# Shaping a helical minibinder against a Chitinophagaceae sorting domain

The starting design is a 69-residue minibinder with three helices, rich in lysine and arginine, with a run of hydrophobic side chains along helix 2. Its target is a secretion system C-terminal sorting domain-containing protein from Chitinophagaceae, and at the outset the prediction cannot settle on how the two sit together. All the structures and effects on binding described here are computed, not measured.

Target sequence: MSTSTLTEDRSQKRVQRITVYPNLVTQKKFWLQLYNVEQCVFTVQLYSLAGQQVFKHFLYHADFYSNHTILLPNHLPRGIYKVAVRYGDNHYVQPIVID

Starting design: MSKKEYKEYLKALKDIRPFADNRKEAIFLAMLYMIMLMRRKGYSQKKALKYYRRKGRKIFKKYFGGELQ

Structure prediction before any mutation:
């Protein structure tokens, strides 16, 4: 298991990557890329400015690399949100703007 | 930028302050929000980013009391 997408061709075991894109969401969807992270159930949550969970989605990551399309509800108002990705005892949080 | 857009951006900055975990995240959110506003006016993403660098950053610095450097 050797290939990597960042700076890590030298040590695949230590390079882990969770990528949420795009940061400016215009098509009511975003992608979640999972690279060399724990192989388990991932929970993807979206939080509004008020801190309220407005979306939740489960997925399973069973490979060295996986890429998931996350479809958002059509009625979400434009604005600022946080994406939270939870897996095991870990989490990853990234802000996004939905247009 | 119109007065309406300016007020909307200021409101976004108010919302960003308690929502962002740190200054770097607040700057990033303000930038994305300004890009959204300018793109709605028909700006390309490159032009919108340039506008943020010229005007949006200045407004951000004024609002956050010089926390943006």
């Amino acid at each position: 298991m050797s290939t990597s997408t960042l700076t890590e061709d030298r040590s695949q075991k230590r390079v882990q990557r969770i990528t949420v894109y795009p940061n400016l969401v215009t098509q009511k969807k975003f992608w979640l890329q999972l690279y060399n992270v724990e192989q388990c159930v991932f929970t993807v949550q979206l939080y509004s400015l008020a801190g309220q969970q407005v979306f939740k989605h489960f997925l399973y990551h069973a490979d060295f690399y996986s890429n998931h399309t996350i479809l958002l509800p059509n009625h979400l108002p434009r604005g600022i949100y946080k994406v939270a990705v939870r897996y095991g005892d870990n989490h990853y949080v990234q802000p996004i703007v939905i247009d | 930028m119109s007065k309406k857009e300016y007020k909307e951006y200021l409101k976004a900055l108010k919302d960003i302050r308690p929502f962002a975990d740190n200054r770097k995240e607040a700057i990033f959110l303000a930038m994305l929000y300004m890009i959204m506003l300018m793109r709605r006016k028909g700006y390309s993403q490159k032009k919108a980013l340039k506008y943020y660098r010229r005007k949006g950053r200045k407004i951000f610095k004024k609002y956050f009391g010089g926390e943006l450097q």

Mutations are always in the binder. Each variant is compared with the parent sequence, meaning the best design up to that point.

## 1. E8->I + F28->L + L32->F

The variant E8->I + F28->L + L32->F comes out behind in the prediction. It replaces an acid on helix 1 with a hydrophobic side chain and moves an aromatic ring one turn along helix 2. Neither design has a reliable placement on the target, so there are no contacts to explain the loss. The starting design remains the parent sequence.

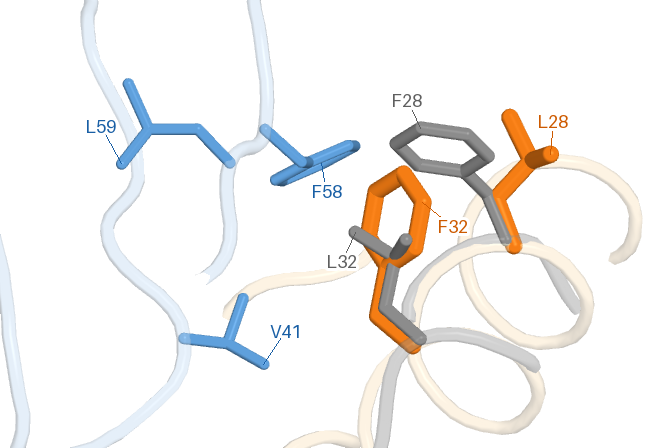
L32->F and F28->L near target V41, F58 and L59, with the old binder laid onto the new pose, old side chains in gray, new ones in orange and target residues in blue. Here and below, any dashes link polar atoms that lie close in one sampled model; the text goes by what most predictions agree on, which may be fewer bonds.

## 2. Y33->S

With Y33->S, predicted binding is weaker. A large aromatic side chain on helix 2 becomes a small polar one, leaving less surface to bury. The docking is uncertain both before and after, so we cannot say what the ring would have touched. Y33 stays.

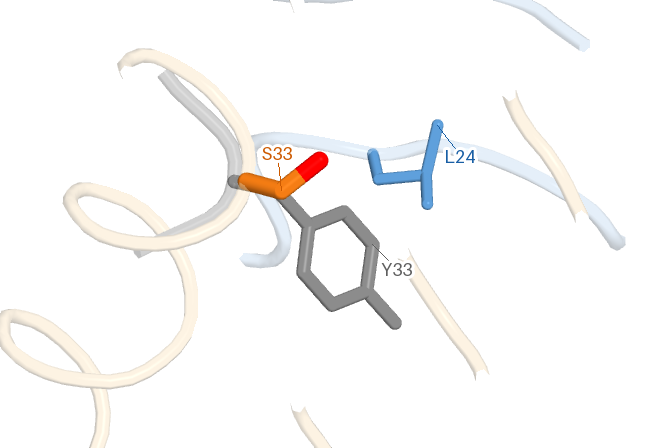
Y33->S near target L24, with the old binder superimposed on the new pose.

## 3. M36->I

The predicted effect of M36->I is negative. This helix 2 position remains hydrophobic, but a long, flexible chain gives way to a shorter one that branches next to the backbone. Shape may therefore matter here, although neither complex is defined well enough to show how. The methionine is retained.

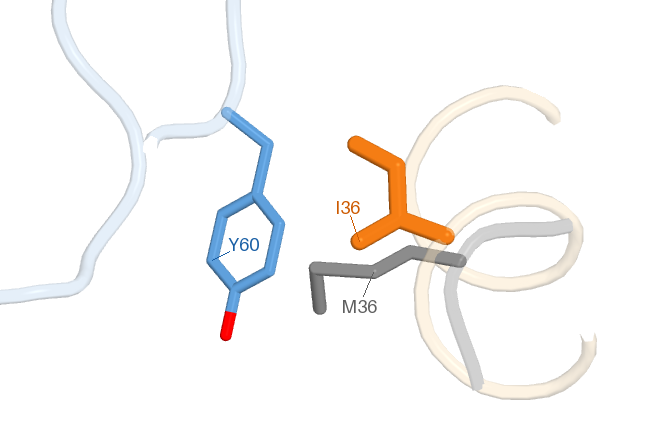
M36->I near target Y60, with the old binder superimposed on the new pose.

## 4. P18->G + Y63->V

P18->G + Y63->V comes out ahead in the prediction and becomes the parent sequence. The binder now takes up a credible position on the target, yet neither G18 on helix 1 nor V63 on helix 3 makes a lasting contact with it.

The benefit is presumably indirect. Proline restricts the backbone and lacks the amide hydrogen used in helical hydrogen bonding, so removing it may let helix 1 settle differently. The smaller residue at 63 could equally alter how the helices fit together, and this variant does not separate the two.

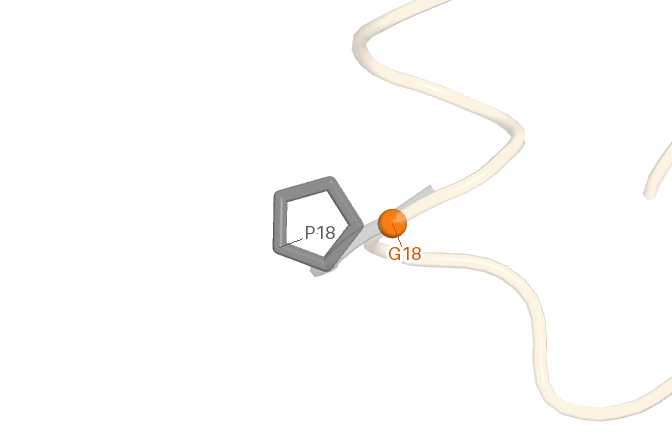
P18->G, with no target residue close enough to be drawn.

## 5. D21->K

D21->K is expected to enhance affinity and is carried forward. The mutation reverses a charge in the loop between helices 1 and 2, where neither aspartate nor lysine holds a steady contact with the target. Longer-range electrostatics or a change in loop shape could be responsible, but direct contacts do not account for the gain.

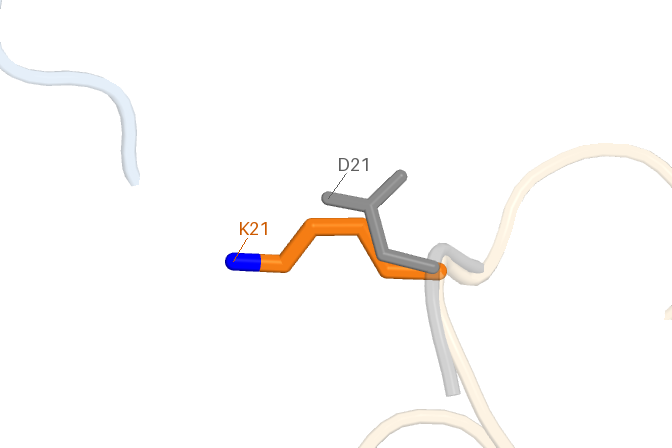
D21->K, with no target residue within drawing distance.

## 6. F28->M + K41->R

The pair F28->M + K41->R is superior by the score, and both mutations are kept. On helix 2, F28 rests against target N23, whereas the new methionine only brushes target N23 and P95. Position 41, at the far end of that helix, keeps its positive charge and has no consistent partner on the target in either form.

A flexible methionine may be easier to accommodate than a rigid ring. Its contacts are light, though, and an indirect contribution from arginine cannot be excluded.

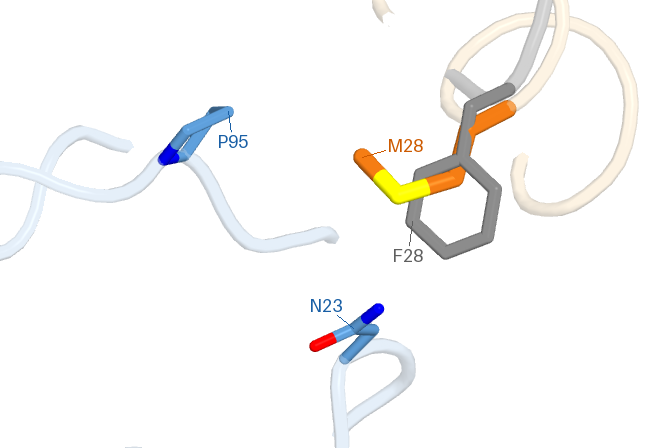
F28->M beside target N23 and P95.

## 7. A48->G

Predicted binding is stronger with A48->G, which joins the parent sequence. This helix 3 position does not engage the target as either alanine or glycine, but the interface shifts elsewhere. Binder R39 now lies against target T26 and forms a salt bridge with target D99, while binder Q45 meets target L24. The salt bridges from binder E8 to target R78 and from binder R40 to target D99 disappear.

In effect, R39 takes over the target's aspartate from R40. Glycine usually costs helix stability, but losing the methyl group may permit a small repositioning that outweighs that cost.

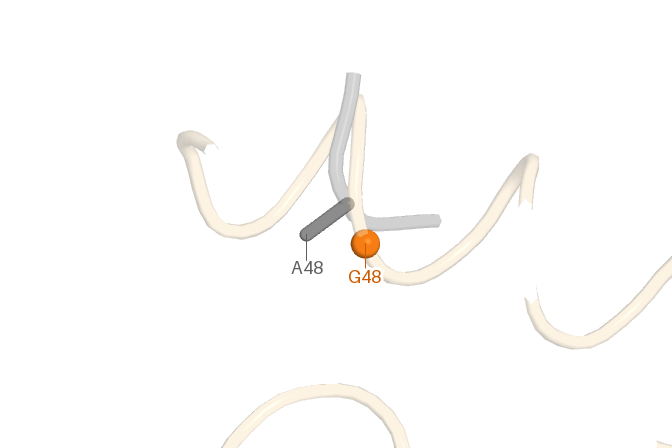
A48->G, with no target residue near enough to appear.

## 8. I27->A + I35->M + K47->E

I27->A + I35->M + K47->E comes out about level in the prediction, so the parent sequence stands. Binder positions 27 on helix 2 and 47 on helix 3 have no stable target contact before or after. I35 sits against target L24, which methionine merely grazes. Binder Q45 also loses its hold on that leucine, while binder E8 regains its salt bridge with target R78. These changes may offset one another, or each may simply matter little.

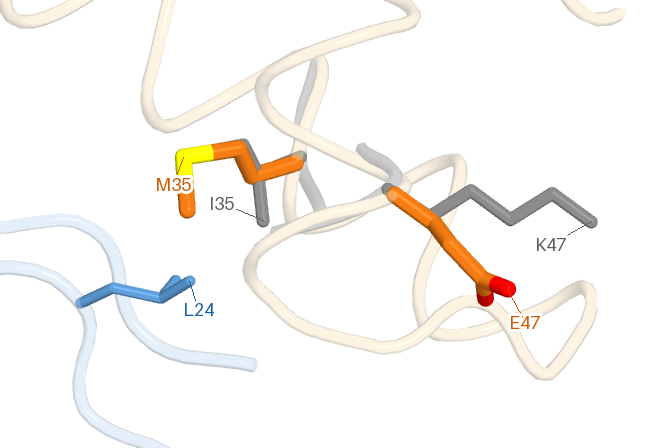
I35->M and K47->E, shown with target L24.

## 9. M36->F

M36->F is expected to reduce affinity sharply and is not kept. Methionine lies against target R78, V97 and D99, and phenylalanine reaches the same residues. The differences appear around it. Binder F19 leaves target P95, gaining contact with target Y81 and a backbone hydrogen bond to target K82. Binder M28 settles onto target P95, binder R39 loses target T26, and binder R40 moves away from the like charge of target R78.

Some of those changes look helpful in isolation, but together they suggest that the ring pushes the binder into a poorer overall fit. Since isoleucine also fares worse, the site seems to prefer a slender, adaptable chain.

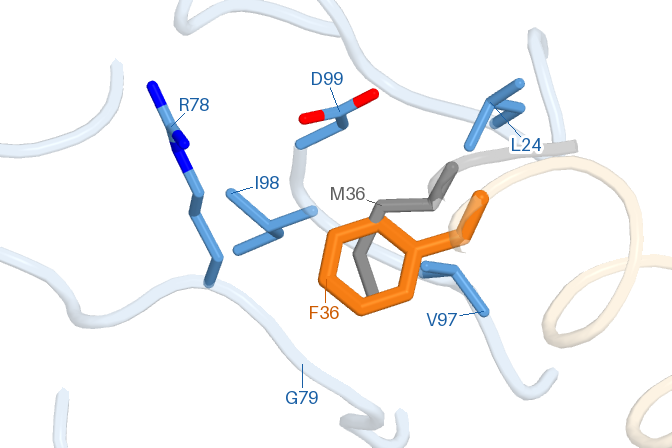
M36->F among target L24, R78, G79, V97, I98 and D99.

## 10. F19->W + M36->Y

F19->W + M36->Y falls far behind in the prediction. In the parent sequence, F19 on helix 1 nestles among target L49, I80, K82 and P95, while M36 covers target R78, V97 and D99. With both enlarged, the binder no longer has a dependable docking position.

Crowding is a reasonable inference. Given the result with phenylalanine at 36, tyrosine could explain much of the loss, leaving the cost of tryptophan unknown. Both mutations are dropped.

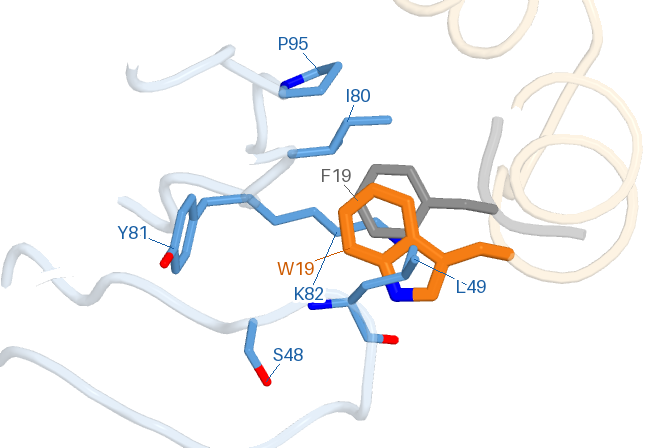
F19->W among target S48, L49, I80, Y81, K82 and P95.

## 11. Q45->E + K47->E

Predicted binding is essentially unchanged by Q45->E + K47->E, and the pair is not adopted. Glutamate at 45 leans on target L24 as glutamine does, and position 47 still has no regular target partner. Glutamine and glutamate have nearly the same shape, so the contact with leucine probably depends on their shared aliphatic stem. This part of helix 3 appears to tolerate a considerable change in charge.

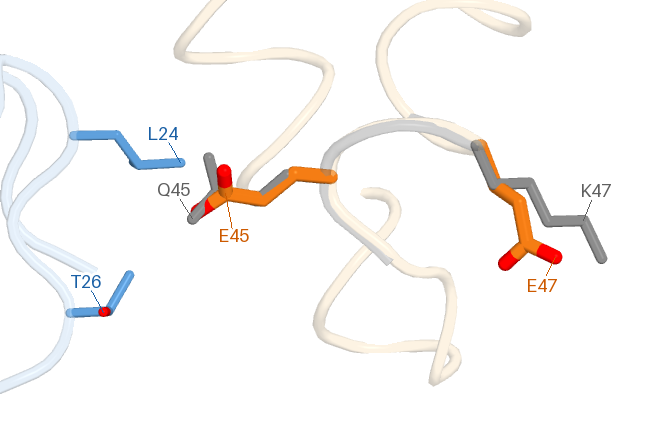
Q45->E and K47->E, shown with target L24 and T26.

## 12. I16->S + E25->L + L32->V

The predicted effect of I16->S + E25->L + L32->V is strongly negative, and the parent sequence is retained. On helix 1, I16 presses against target I80, whereas serine only skims target L49 and I80. On helix 2, position 25 stays on target P95, and valine at 32 keeps leucine's contacts with target N23 and V97 while adding L24.

Elsewhere, binder D15 loses target L49, binder Q45 loses target L24, and binder F19 shifts from target P95 to Y81. Binder M28 and Y33 gain packing against target N23 and V97, respectively. Stripping hydrophobic cover from target I80 is a plausible cause of the loss, but valine is also a poorer helix former than leucine, and neither mutation is tested alone.

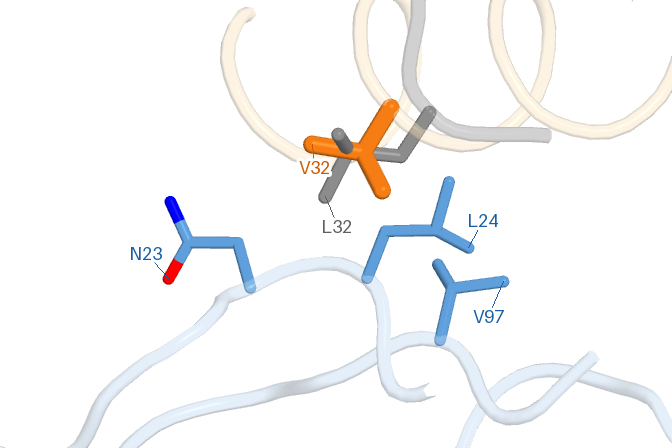
L32->V beside target N23, L24 and V97.

## 13. L32->N + Q45->I + L49->K

L32->N + Q45->I + L49->K comes out ahead in the prediction, and all three mutations enter the parent sequence. Asparagine at 32 keeps the contact with target V97 and trades target N23 for L24. Isoleucine at 45 meets that same leucine, as glutamine does, but with a wholly nonpolar side chain. The binder's own position 49, on helix 3, makes no persistent target contact either way. Binder M28 now sits more firmly on target N23 and P95.

Better hydrophobic matching at target L24 and closer seating of M28 could both help, although the credit belongs to the combination.

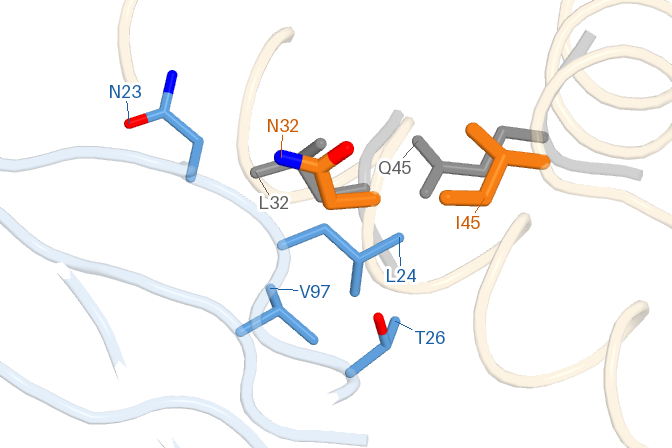
L32->N and Q45->I near target N23, L24, T26 and V97.

## 14. M28->H

M28->H is inferior by the score, so methionine stays. Where M28 spans target N23 and P95, histidine makes only a glancing contact with N23. A rigid, polar ring probably follows this surface less well than a flexible thioether chain. That reading agrees with the earlier gain when methionine replaces phenylalanine, and here the mutation is isolated.

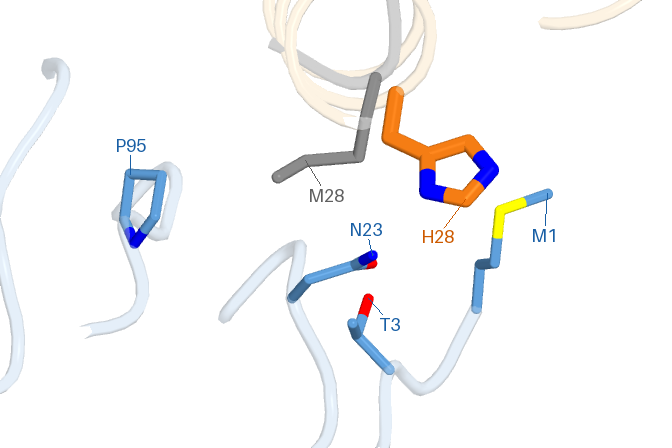
M28->H with target M1, T3, N23 and P95.

## 15. F19->W + M28->N + R39->Y

Predicted binding is far weaker for F19->W + M28->N + R39->Y, and the variant is discarded. In the parent sequence, F19 sits among target L49, I80, K82 and P95, and M28 covers target N23 and P95. R39 rests on target T26 while pairing with target D99.

The mutations enlarge the first side chain, make the second shorter and polar, and remove the charge from the third. The binder can then no longer be placed with confidence, and any of these changes could contribute.

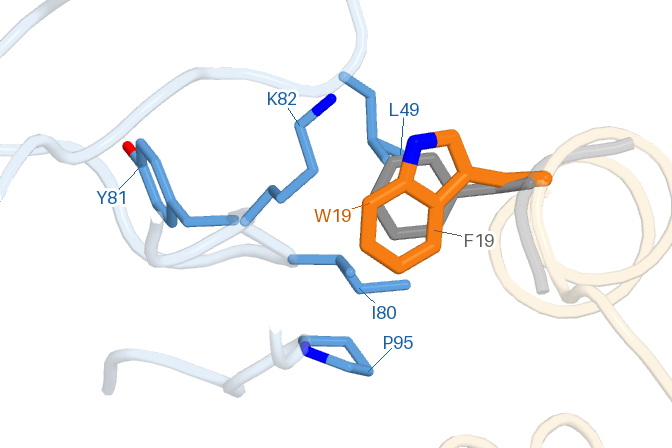
F19->W among target L49, I80, Y81, K82 and P95.

## 16. E25->L

E25->L has a roughly neutral predicted effect and is not carried forward. Glutamate and leucine both lie against target P95, suggesting that the charge at this helix 2 position is dispensable. Binder M28 loses its own contact with that proline without an evident net penalty, so the same loss may not be the whole explanation for M28->H.

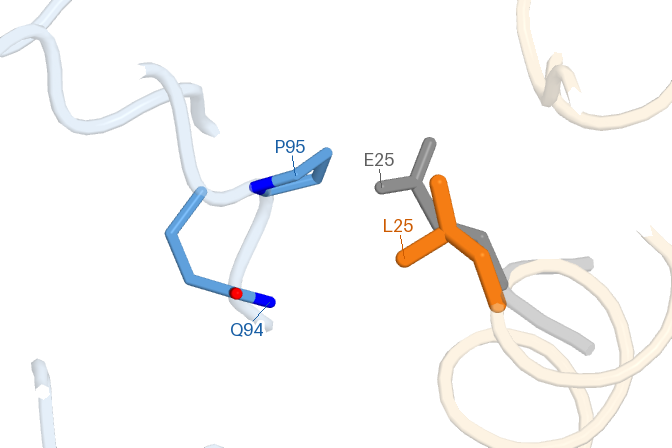
E25->L beside target Q94 and P95.

## The final design and what the target wants

The best design is variant 13, which comes out far ahead of the start in the prediction and has a confidently modelled interface. It carries P18->G + D21->K + F28->M + L32->N + K41->R + Q45->I + A48->G + L49->K + Y63->V.

Final sequence: MSKKEYKEYLKALKDIRGFAKNRKEAIMLAMNYMIMLMRRRGYSIKKGKKYYRRKGRKIFKKVFGGELQ

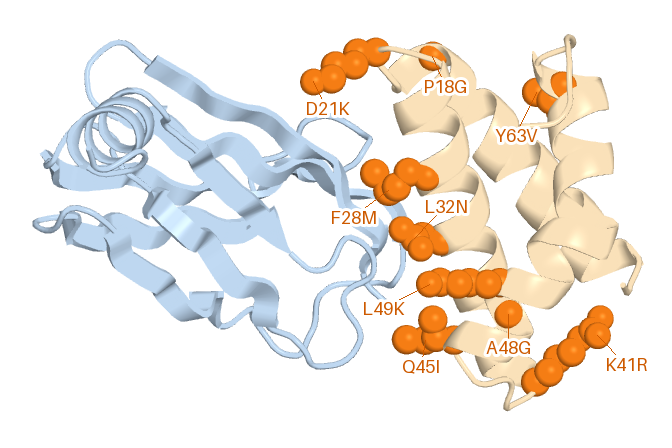
The whole final complex, with the target in pale blue, the binder in pale orange and side chains that differ from the start as orange spheres.

The predictions favor a largely hydrophobic binder face laid across the target's strand residues I80, K82 and P95 to V97, extending to the neighboring loops. On helix 1, the favored arrangement has phenylalanine at 19 among target L49, I80, K82 and P95, and an aliphatic side chain at 16 against target I80. Binder D15 adds a contact with target L49.

Helix 2 carries most of the interface. Flexible methionines are preferred at 28, over target N23 and P95, and especially at 36, against target R78, V97 and D99. Binder L29 covers target P95 and I96, binder Y33 meets target I80, and a compact asparagine at 32 fits against target L24 and V97. Binder I35 and, from helix 3, I45 give target L24 nonpolar neighbors, while arginine at 39 complements target D99. Binder R40 remains near the like charge of target R78, a possible liability that no mutation tests directly.

The predictions tolerate substitutions at binder positions 25, 45 and 47. They disfavor branching or rings at 36, histidine at 28 and, in the starting design, serine at 33. Serine at 16, tryptophan at 19 and tyrosine at 39 also deserve caution, though each appears only alongside other mutations. Several predicted gains come from residues with no steady target contact, so the positions that shape and support the binding face are worth varying too.